Changing an antibody against a Chloroflexota nucleotidyltransferase domain

The surface this antibody covers is a helix face and a neighbouring strand, where leucines lie among charged side chains. It belongs to a polymerase beta nucleotidyltransferase domain-containing protein from unclassified Chloroflexota, and the sequence may be just one domain of it.

Target: MRDALPKLSRRRRAALRARYGLASATLFGSAARGQLGPASDIDVAVRFSGPPKLRDLLDLERELEDAFDRDVDIVLQDSVKPRLRREIERSGVPLLP

Starting heavy and light variable domains: VH: QVQLVESGGGVVQPGRSLRLSCASSGFSFTSAMFHWVRQPPGKGLEWVAFIGYKDGLKYYSDSVKGRFTISRDNSKNTVYLQMNSLRAEDTALYYCARTDYDDEYNLPLPYWGQGTLVTVSS VL: EIVLTQSPSSLSASVQDRVTITCRASQVVKKYLAWFQQKPGKAPKLLIYAASNLQSGVPSRFRGSGSGTDFTLTISSLQPEDFATYYCQQYYIVPLTFGGGTKVDIK

Predicted structure:
């Protein structure tokens, strides 16, 4: 259920973009379809603006898990199979404006 | 003490696939990140991919991006490398390496397995 | 991608010699540089991390120095067990990269 997820403030969204060098972050899967169960992971597809720092890759997952108060599964949007990429593009919920 | 054991290597023809496994013992598998590093016979070390802790973010070298997939099964304390569309230049000893998360100490690679050999030849 | 250039590619030395190996990064990696030792048929062994921090269990004759782009591994008094190949590695920016290696042989 999309409405069950905490909404990220504009300040927090801007901070995520700047801190981690994100070009985009998009919810997909059950969270994007409003089918998030109590124990379900959050699926997030990301793009980086440039080569990320190693520490930032690891810290991003922790930051998003803190923000959503549950496990987050992060994938690189440009590295997923075409069928999933189309799902993300068509039905994904942007986290960053 | 952390121990890493790689398996799944072998001799295959170009264009074929292999899946490597890395079984990790020791404390806190889910809080560790893992790398695959390869070494062609008689040559230097080349980083291949990493996976972050839990169901963590994956990143690949340009030489394998689109062909290789790193994954982990936290219930089996095992990391995998699915290698598709293998080429002769993928021939190498493949090491699994582990680092435990540490904000202060910058994520060095203290733990390595002994490697599993992949030979791609016609 | 950050290229690490090690110098020399090989050297010959005697037991008790002081050995110096350099690693130059093509871009700033700050302190996020490690040194590894590798003997034939064995996995790499971490010696130094964060440019200058000695890994637990590594003899104090190994010392790392430098920051930014220029780094040095020094072995103050070479021992018989130190004949190996040495690699630097940056872990600041992905993809992670290794130097080409420095082979240290007995003279």
């Amino acid at each position: 259920m999309r409405d069950a997820l905490p909404k990220l403030s504009r300040r927090r969204r801007a901070a995520l973009r700047a801190r981690y060098g994100l070009a985009s972050a998009t919810l997909f899967g059950s969270a994007a379809r409003g089918q998030l169960g109590p124990a379900s992971d959050i699926d997030v597809a990301v793009r980086f603006s440039g080569p990320p720092k190693l520490r930032d890759l690891l810290d991003l997952e922790r930051e998003l898990e803190d923000a959503f108060d549950r496990d987050v599964d992060i994938v690189l949007q440009d590295s997923v199979k075409p069928r999933l990429r189309r799902e993300i593009e068509r039905s994904g919920v942007p986290l960053l404006p | 003490q952390v121990q890493l054991v790689e398996s799944g290597g072998g001799v295959v023809q170009p264009g074929r696939s292999l899946r490597l496994s890395c079984a990790s013992s020791g404390f806190s598998f889910t809080s560790a990140m893992f790398h695959w590093v390869r070494q062609p016979p008689g040559k230097g070390l080349e980083w291949v991919a990493f996976i972050g802790y839990k169901d963590g973010l994956k990143y690949y070298s340009d030489s394998v991006k689109g062909r290789f997939t790193i994954s982990r099964d936290n219930s089996k304390n095992t990391v995998y490398l699915q290698m598709n569309s293998l080429r002769a230049e993928d021939t190498a000893l493949y090491y699994c390496a582990r680092t435990d998360y540490d904000d202060e100490y910058n994520l060095p690679l203290p733990y390595w397995g002994q490697g599993t050999l992949v030979t791609v030849s016609s | 991608e950050i290229v690490l250039t090690q110098s020399p590619s090989s050297l010959s030395a005697s037991v008790q010699d002081r050995v110096t190996i350099t690693c130059r990064a093509s871009q700033v990696v700050k302190k996020y540089l490690a040194w590894f030792q590798q003997k034939p048929g064995k996995a790499p062994k971490l010696l130094i991390y964060a440019a200058s921090n000695l890994q637990s269990g590594v003899p104090s004759r190994f010392r790392g120095s430098g920051s930014g782009t220029d780094f040095t591994l020094t072995i103050s008094s070479l021992q018989p067990e130190d004949f190996a190949t040495y690699y630097c590695q940056q872990y600041y920016i992905v993809p992670l990269t290794f130097g080409g290696g420095t082979k240290v042989d007995i003279k």

Residues are numbered sequentially along each chain, not by an antibody scheme. All structures and binding effects here are computed, with none measured in a laboratory. Each trial is compared with the parent sequence, meaning the best design so far.

Trial 1. Problem: What does light I93W/L96G do in CDR-L3? Solution: Predicted binding is weaker. Light I93 rests against target P51 and K53, whereas tryptophan keeps only K53. Glycine gives up the contact light L96 makes with target L54. Either loss of hydrophobic cover could be responsible, and the parent sequence stays.

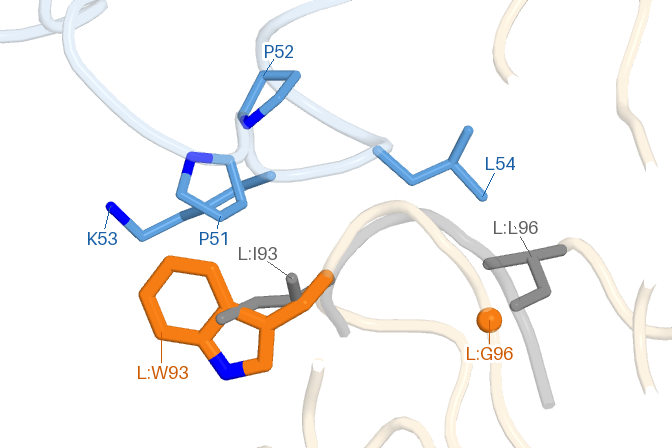
Light I93W/L96G beside target P51, P52, K53 and L54, with old side chains gray, new ones orange and target residues blue. Throughout, dashed lines are the polar contacts of just the one model drawn; the text counts only contacts that most of the models share.

Trial 2. Problem: How does heavy D103N with light Y32R fare? Solution: It is a far poorer predicted binder, with no reliable placement on the target. In the parent sequence, heavy D103 in CDR-H3 forms a salt bridge with target R62, and light Y32 in CDR-L1 grazes target R55. Removing a negative charge and adding a positive one near these arginines plausibly hurts. Neither change is kept.

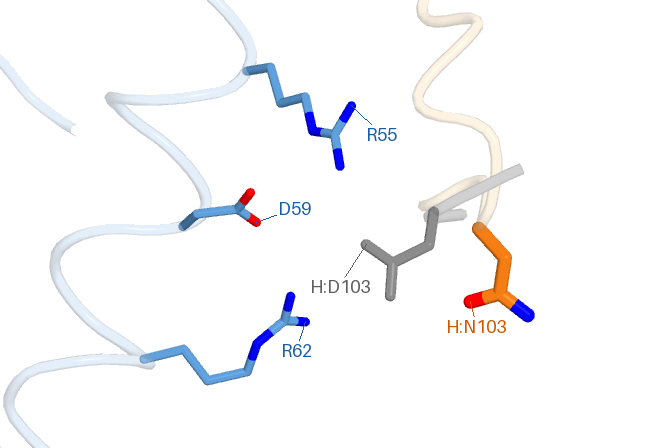
Heavy D103N with target R55, D59 and R62.

Trial 3. Problem: What about heavy Y101T with light Y32E? Solution: Predicted binding is stronger, and the pair enters the parent sequence. Heavy Y101 lies against target R62 and hydrogen-bonds to it, yet neither new residue holds a steady target contact. Elsewhere, heavy Y53 gains target L58 and heavy L107 gains target R55, while heavy K54 loses its salt bridge to target D71. Glutamate may suit the positive surroundings, but the contacts give no clear explanation.

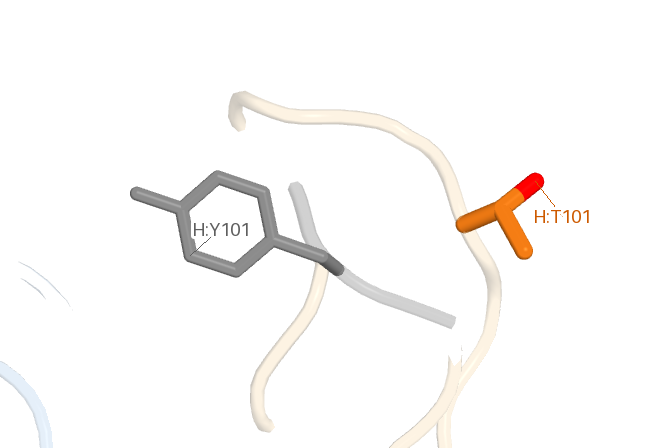
Heavy Y101T, with the old binder overlaid on the new pose and no target residue near enough to draw.

Trial 4. Problem: What happens with heavy G56S in CDR-H2? Solution: This is a better predicted binder, so serine is carried forward. Glycine only brushes the target strand at I74, V75 and L76. Serine sits against target D73 and hydrogen-bonds to the backbone of target I74. A small hydroxyl side chain seems well suited to the exposed polar groups of a strand edge.

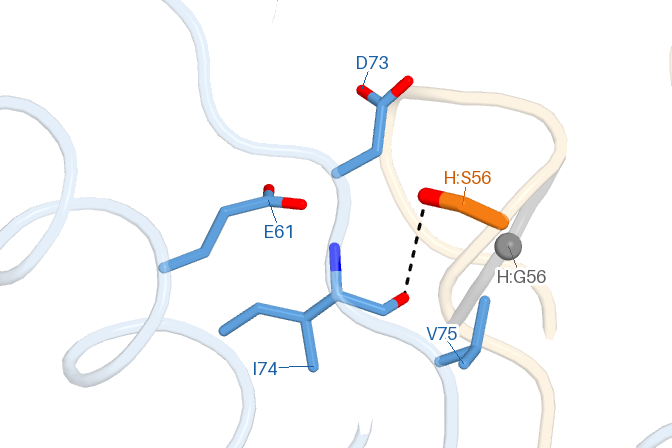
Heavy G56S with target E61, D73, I74 and V75.

Trial 5. Problem: How does CDR-H2 respond to heavy F50H/S56I? Solution: Predicted binding is much weaker, and both changes are dropped. Heavy F50 covers target L54 and L57, but the more polar histidine retains only L57. Isoleucine touches target D73, I74 and V75 without serine's hydrogen bond. Heavy L107 also loses target L54, so poorer cover of that leucine may add to the cost.

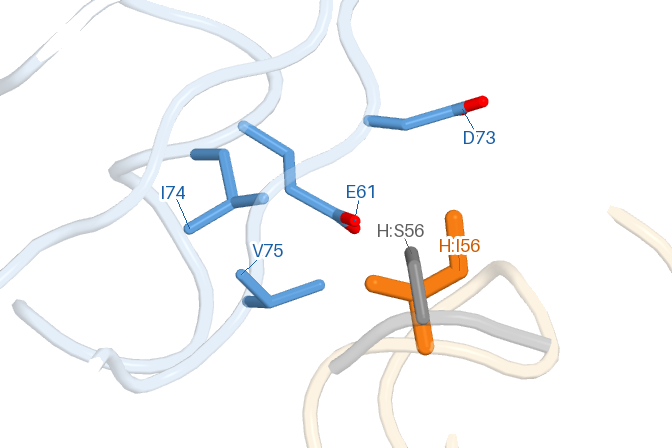
Heavy S56I with target E61, D73, I74 and V75.

Trial 6. Problem: What is the effect of heavy M33I/S56G? Solution: The pair makes a poorer predicted binder and is set aside. In CDR-H1, isoleucine meets target L58 just as methionine does. Glycine gives up the hydrogen bond to target I74, which makes it the likelier cause, given trial 4.

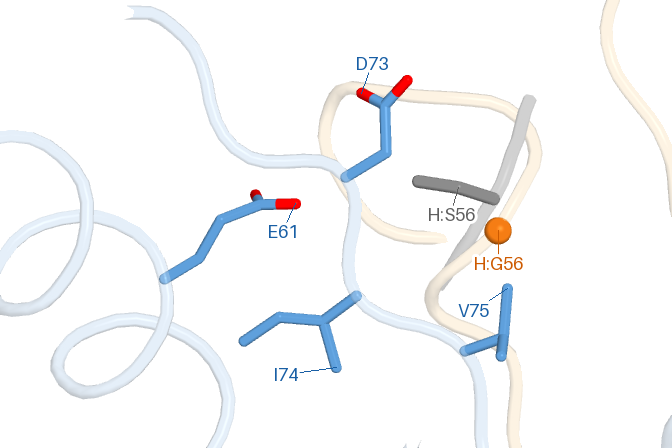
Heavy S56G with target E61, D73, I74 and V75.

Trial 7. Problem: And heavy M33I/Y105G? Solution: Predicted binding is stronger, and both changes join the parent sequence. Heavy I33 preserves the contact with target L58. In CDR-H3, heavy Y105 has no lasting target contact, whereas glycine's backbone hydrogen-bonds to target R55. Heavy Y53 also picks up target L58, and heavy K65 reaches target S79. The credit cannot be divided between the two changes.

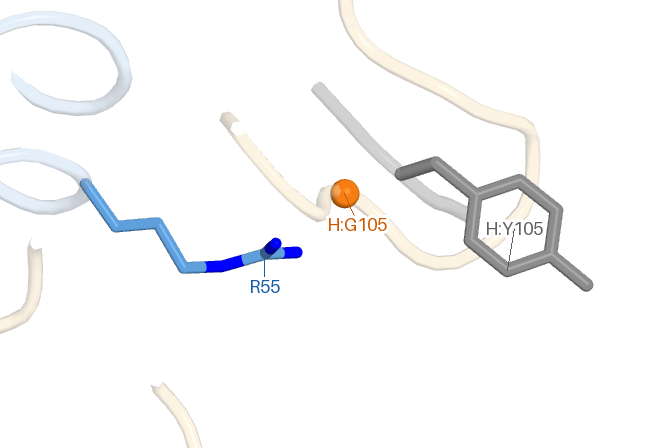
Heavy Y105G near target R55, with the old binder overlaid on the new pose.

Trial 8. Problem: What comes of heavy Y53L with light V94M? Solution: The result is a better predicted binder and becomes the parent sequence. In CDR-H2, leucine lets go of the tyrosine's contact with target L58. Light M94, like valine, nestles against target P52, L54 and L57 and keeps the backbone hydrogen bond to P52. Flexible methionine might fill this hydrophobic patch better, but no new contact accounts for the gain.

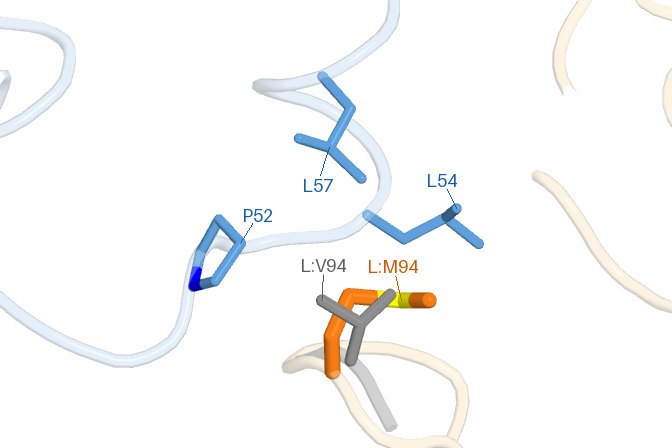
Light V94M with target P52, L54 and L57.

Trial 9. Problem: How does heavy L57F with light L96D compare? Solution: Predicted binding is far weaker, so the parent sequence stands. Heavy L57 lies against target L57 and L76 and pairs its backbone with target I74. Phenylalanine touches more of the target but loses that backbone bond. Light position 96 only skims target L54 before and after, though aspartate brings a charge to a hydrophobic spot. Either could be costly.

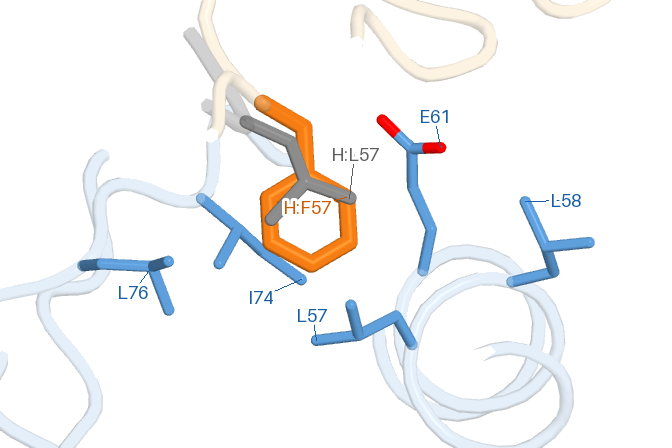
Heavy L57F with target L57, L58, E61, I74 and L76.

Trial 10. Problem: What does light Y92M/I93T do? Solution: Predicted binding is about the same, and the pair is not adopted. Methionine loses tyrosine's hydrogen bond to target K53, but still leans on that lysine and keeps the backbone bond to target L54. Threonine holds target P51 while releasing K53. These CDR-L3 positions seem to tolerate some neutral replacements.

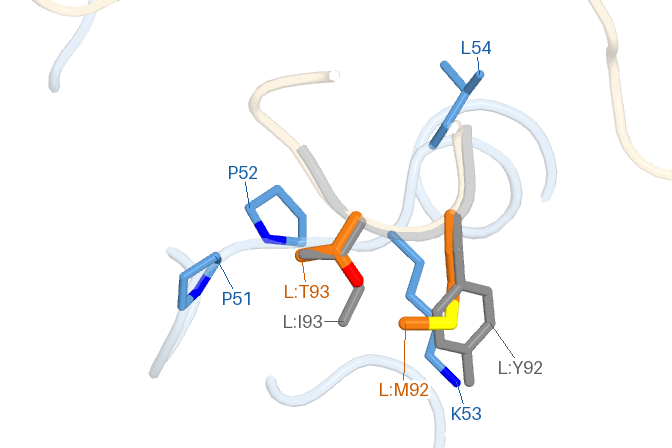
Light Y92M/I93T with target P51, P52, K53 and L54.

Trial 11. Problem: What follows from heavy S56Y with light I93D? Solution: This is a much poorer predicted binder and goes no further. Tyrosine trades the hydrogen bond to target I74 for contact with target D73 and V75. Aspartate loses isoleucine's hold on target P51 and K53, despite the lysine's opposite charge. Both changes remove plausibly useful interactions.

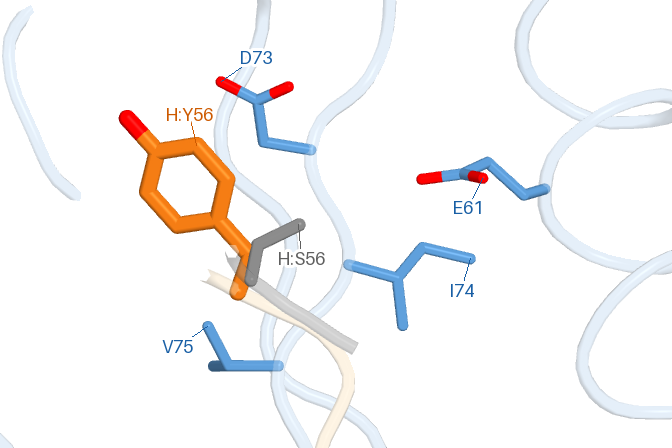
Heavy S56Y with target E61, D73, I74 and V75.

Trial 12. Problem: What does heavy S56G do alone? Solution: Predicted binding is weaker, and serine stays. Glycine hardly reaches target I74 and V75, the hydrogen bond disappears, and neighbouring heavy L57 loses target L76. Serine may therefore also help seat the loop against the strand.

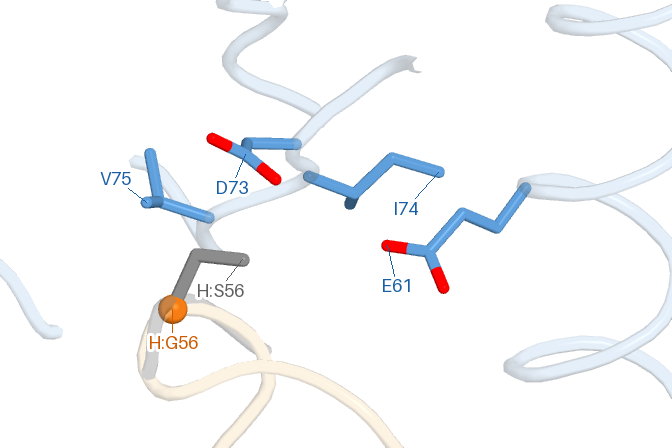
Heavy S56G with target E61, D73, I74 and V75.

Trial 13. Problem: How does CDR-H3 take heavy E104D/G105Y? Solution: Predicted binding is essentially unchanged, as is the parent sequence. Aspartate loses glutamate's faint contact with target R55. Tyrosine keeps the backbone hydrogen bond to that arginine, so the bond does not require glycine at heavy position 105.

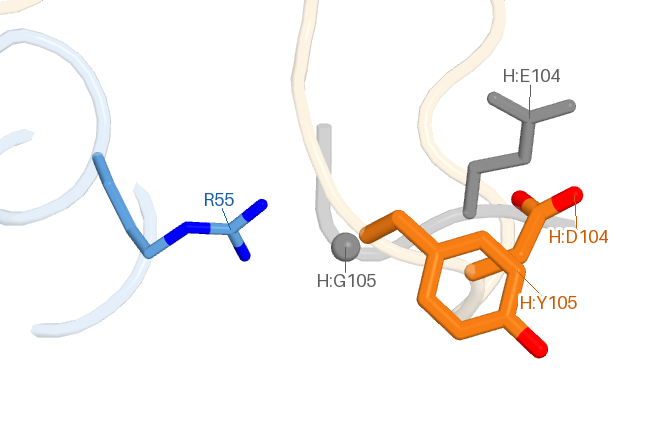
Heavy E104D/G105Y with target R55.

Trial 14. Problem: What about heavy K54V/S56W? Solution: A far poorer predicted binder results, and it is discarded. Heavy K54 forms salt bridges with target E65 and D73 and hydrogen-bonds to the backbone of target V72. Valine can do none of this and just grazes target E61. Tryptophan rests on target I74 without serine's hydrogen bond, and heavy L57 loses its backbone bond there too. The loop's polar attachment appears to come undone.

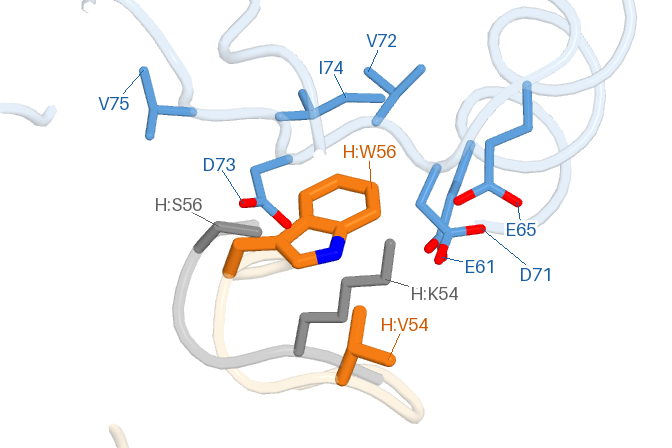
Heavy K54V/S56W with target E61, E65, D71, V72, D73, I74 and V75.

Trial 15. Problem: What does heavy S56L do on its own? Solution: Predicted binding is weaker, so the change is not kept. Leucine contacts target D73 and V75 in place of serine's hydrogen bond to I74. Heavy K54 also loses its links to target E65 and V72, suggesting that bulk here disturbs the neighbours.

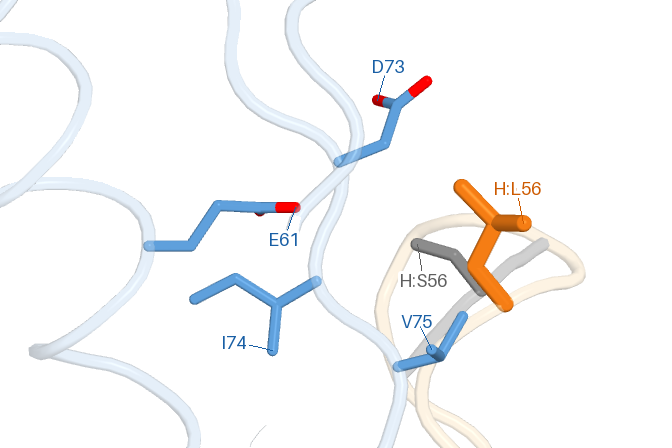
Heavy S56L with target E61, D73, I74 and V75.

Trial 16. Problem: How does heavy K58P with light Y92R fare? Solution: Predicted binding is much weaker, and the parent sequence is retained. Arginine keeps the backbone bond to target L54, but replaces tyrosine's packing and hydrogen bond at target K53 with a nearby like charge. Heavy position 58 has little target contact either way, yet heavy K54 loses target V72 and D73 while gaining D71. Charge repulsion or a proline-distorted CDR-H2 could explain the result.

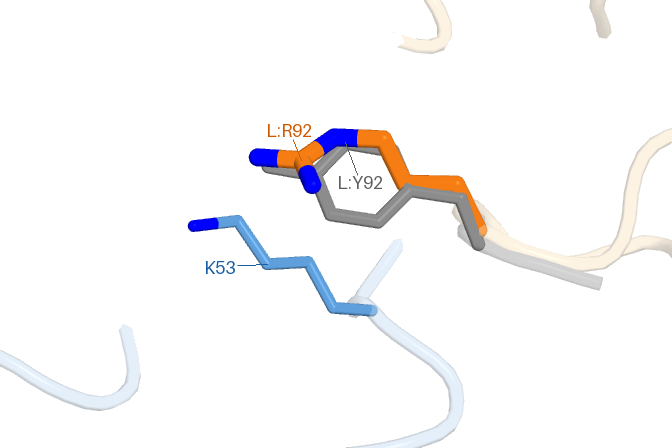
Light Y92R with target K53.

The best design comes from trial 8 and is a far better predicted binder than the start. It carries heavy M33I/Y53L/G56S/Y101T/Y105G and light Y32E/V94M.

Final sequence: VH: QVQLVESGGGVVQPGRSLRLSCASSGFSFTSAIFHWVRQPPGKGLEWVAFIGLKDSLKYYSDSVKGRFTISRDNSKNTVYLQMNSLRAEDTALYYCARTDTDDEGNLPLPYWGQGTLVTVSS VL: EIVLTQSPSSLSASVQDRVTITCRASQVVKKELAWFQQKPGKAPKLLIYAASNLQSGVPSRFRGSGSGTDFTLTISSLQPEDFATYYCQQYYIMPLTFGGGTKVDIK

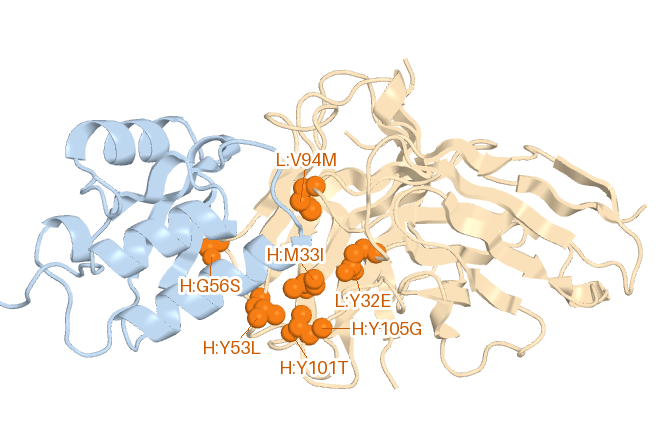
The final complex, with the target pale blue, the binder pale orange and side chains that differ from the start as orange spheres.

The predictions favor hydrophobic cover over the target's leucines, bordered by specific polar bonds. Heavy I33, F50, L57, Y59 and L107, with light M94, cover target P52, L54, L57, L58 and L76. Along the strand, the clearest preference is a small hydroxyl side chain, serine, at heavy position 56. Beside it, the favored design has positive heavy K54 reaching target E65 and D73, and heavy L57 pairing its backbone with target I74. In CDR-L3, light positions 92 and 94 make backbone bonds to target L54 and P52, and neutral side chains suit positions 92 and 93. Heavy position 105 can bond to target R55 as either glycine or tyrosine.

The predictions argue against glycine or bulky side chains at heavy position 56. With less certainty, since these changes come in pairs, they also discourage adding positive charge near target K53 and R55, removing the lysine at heavy position 54, and putting polar or charged side chains beside target L54.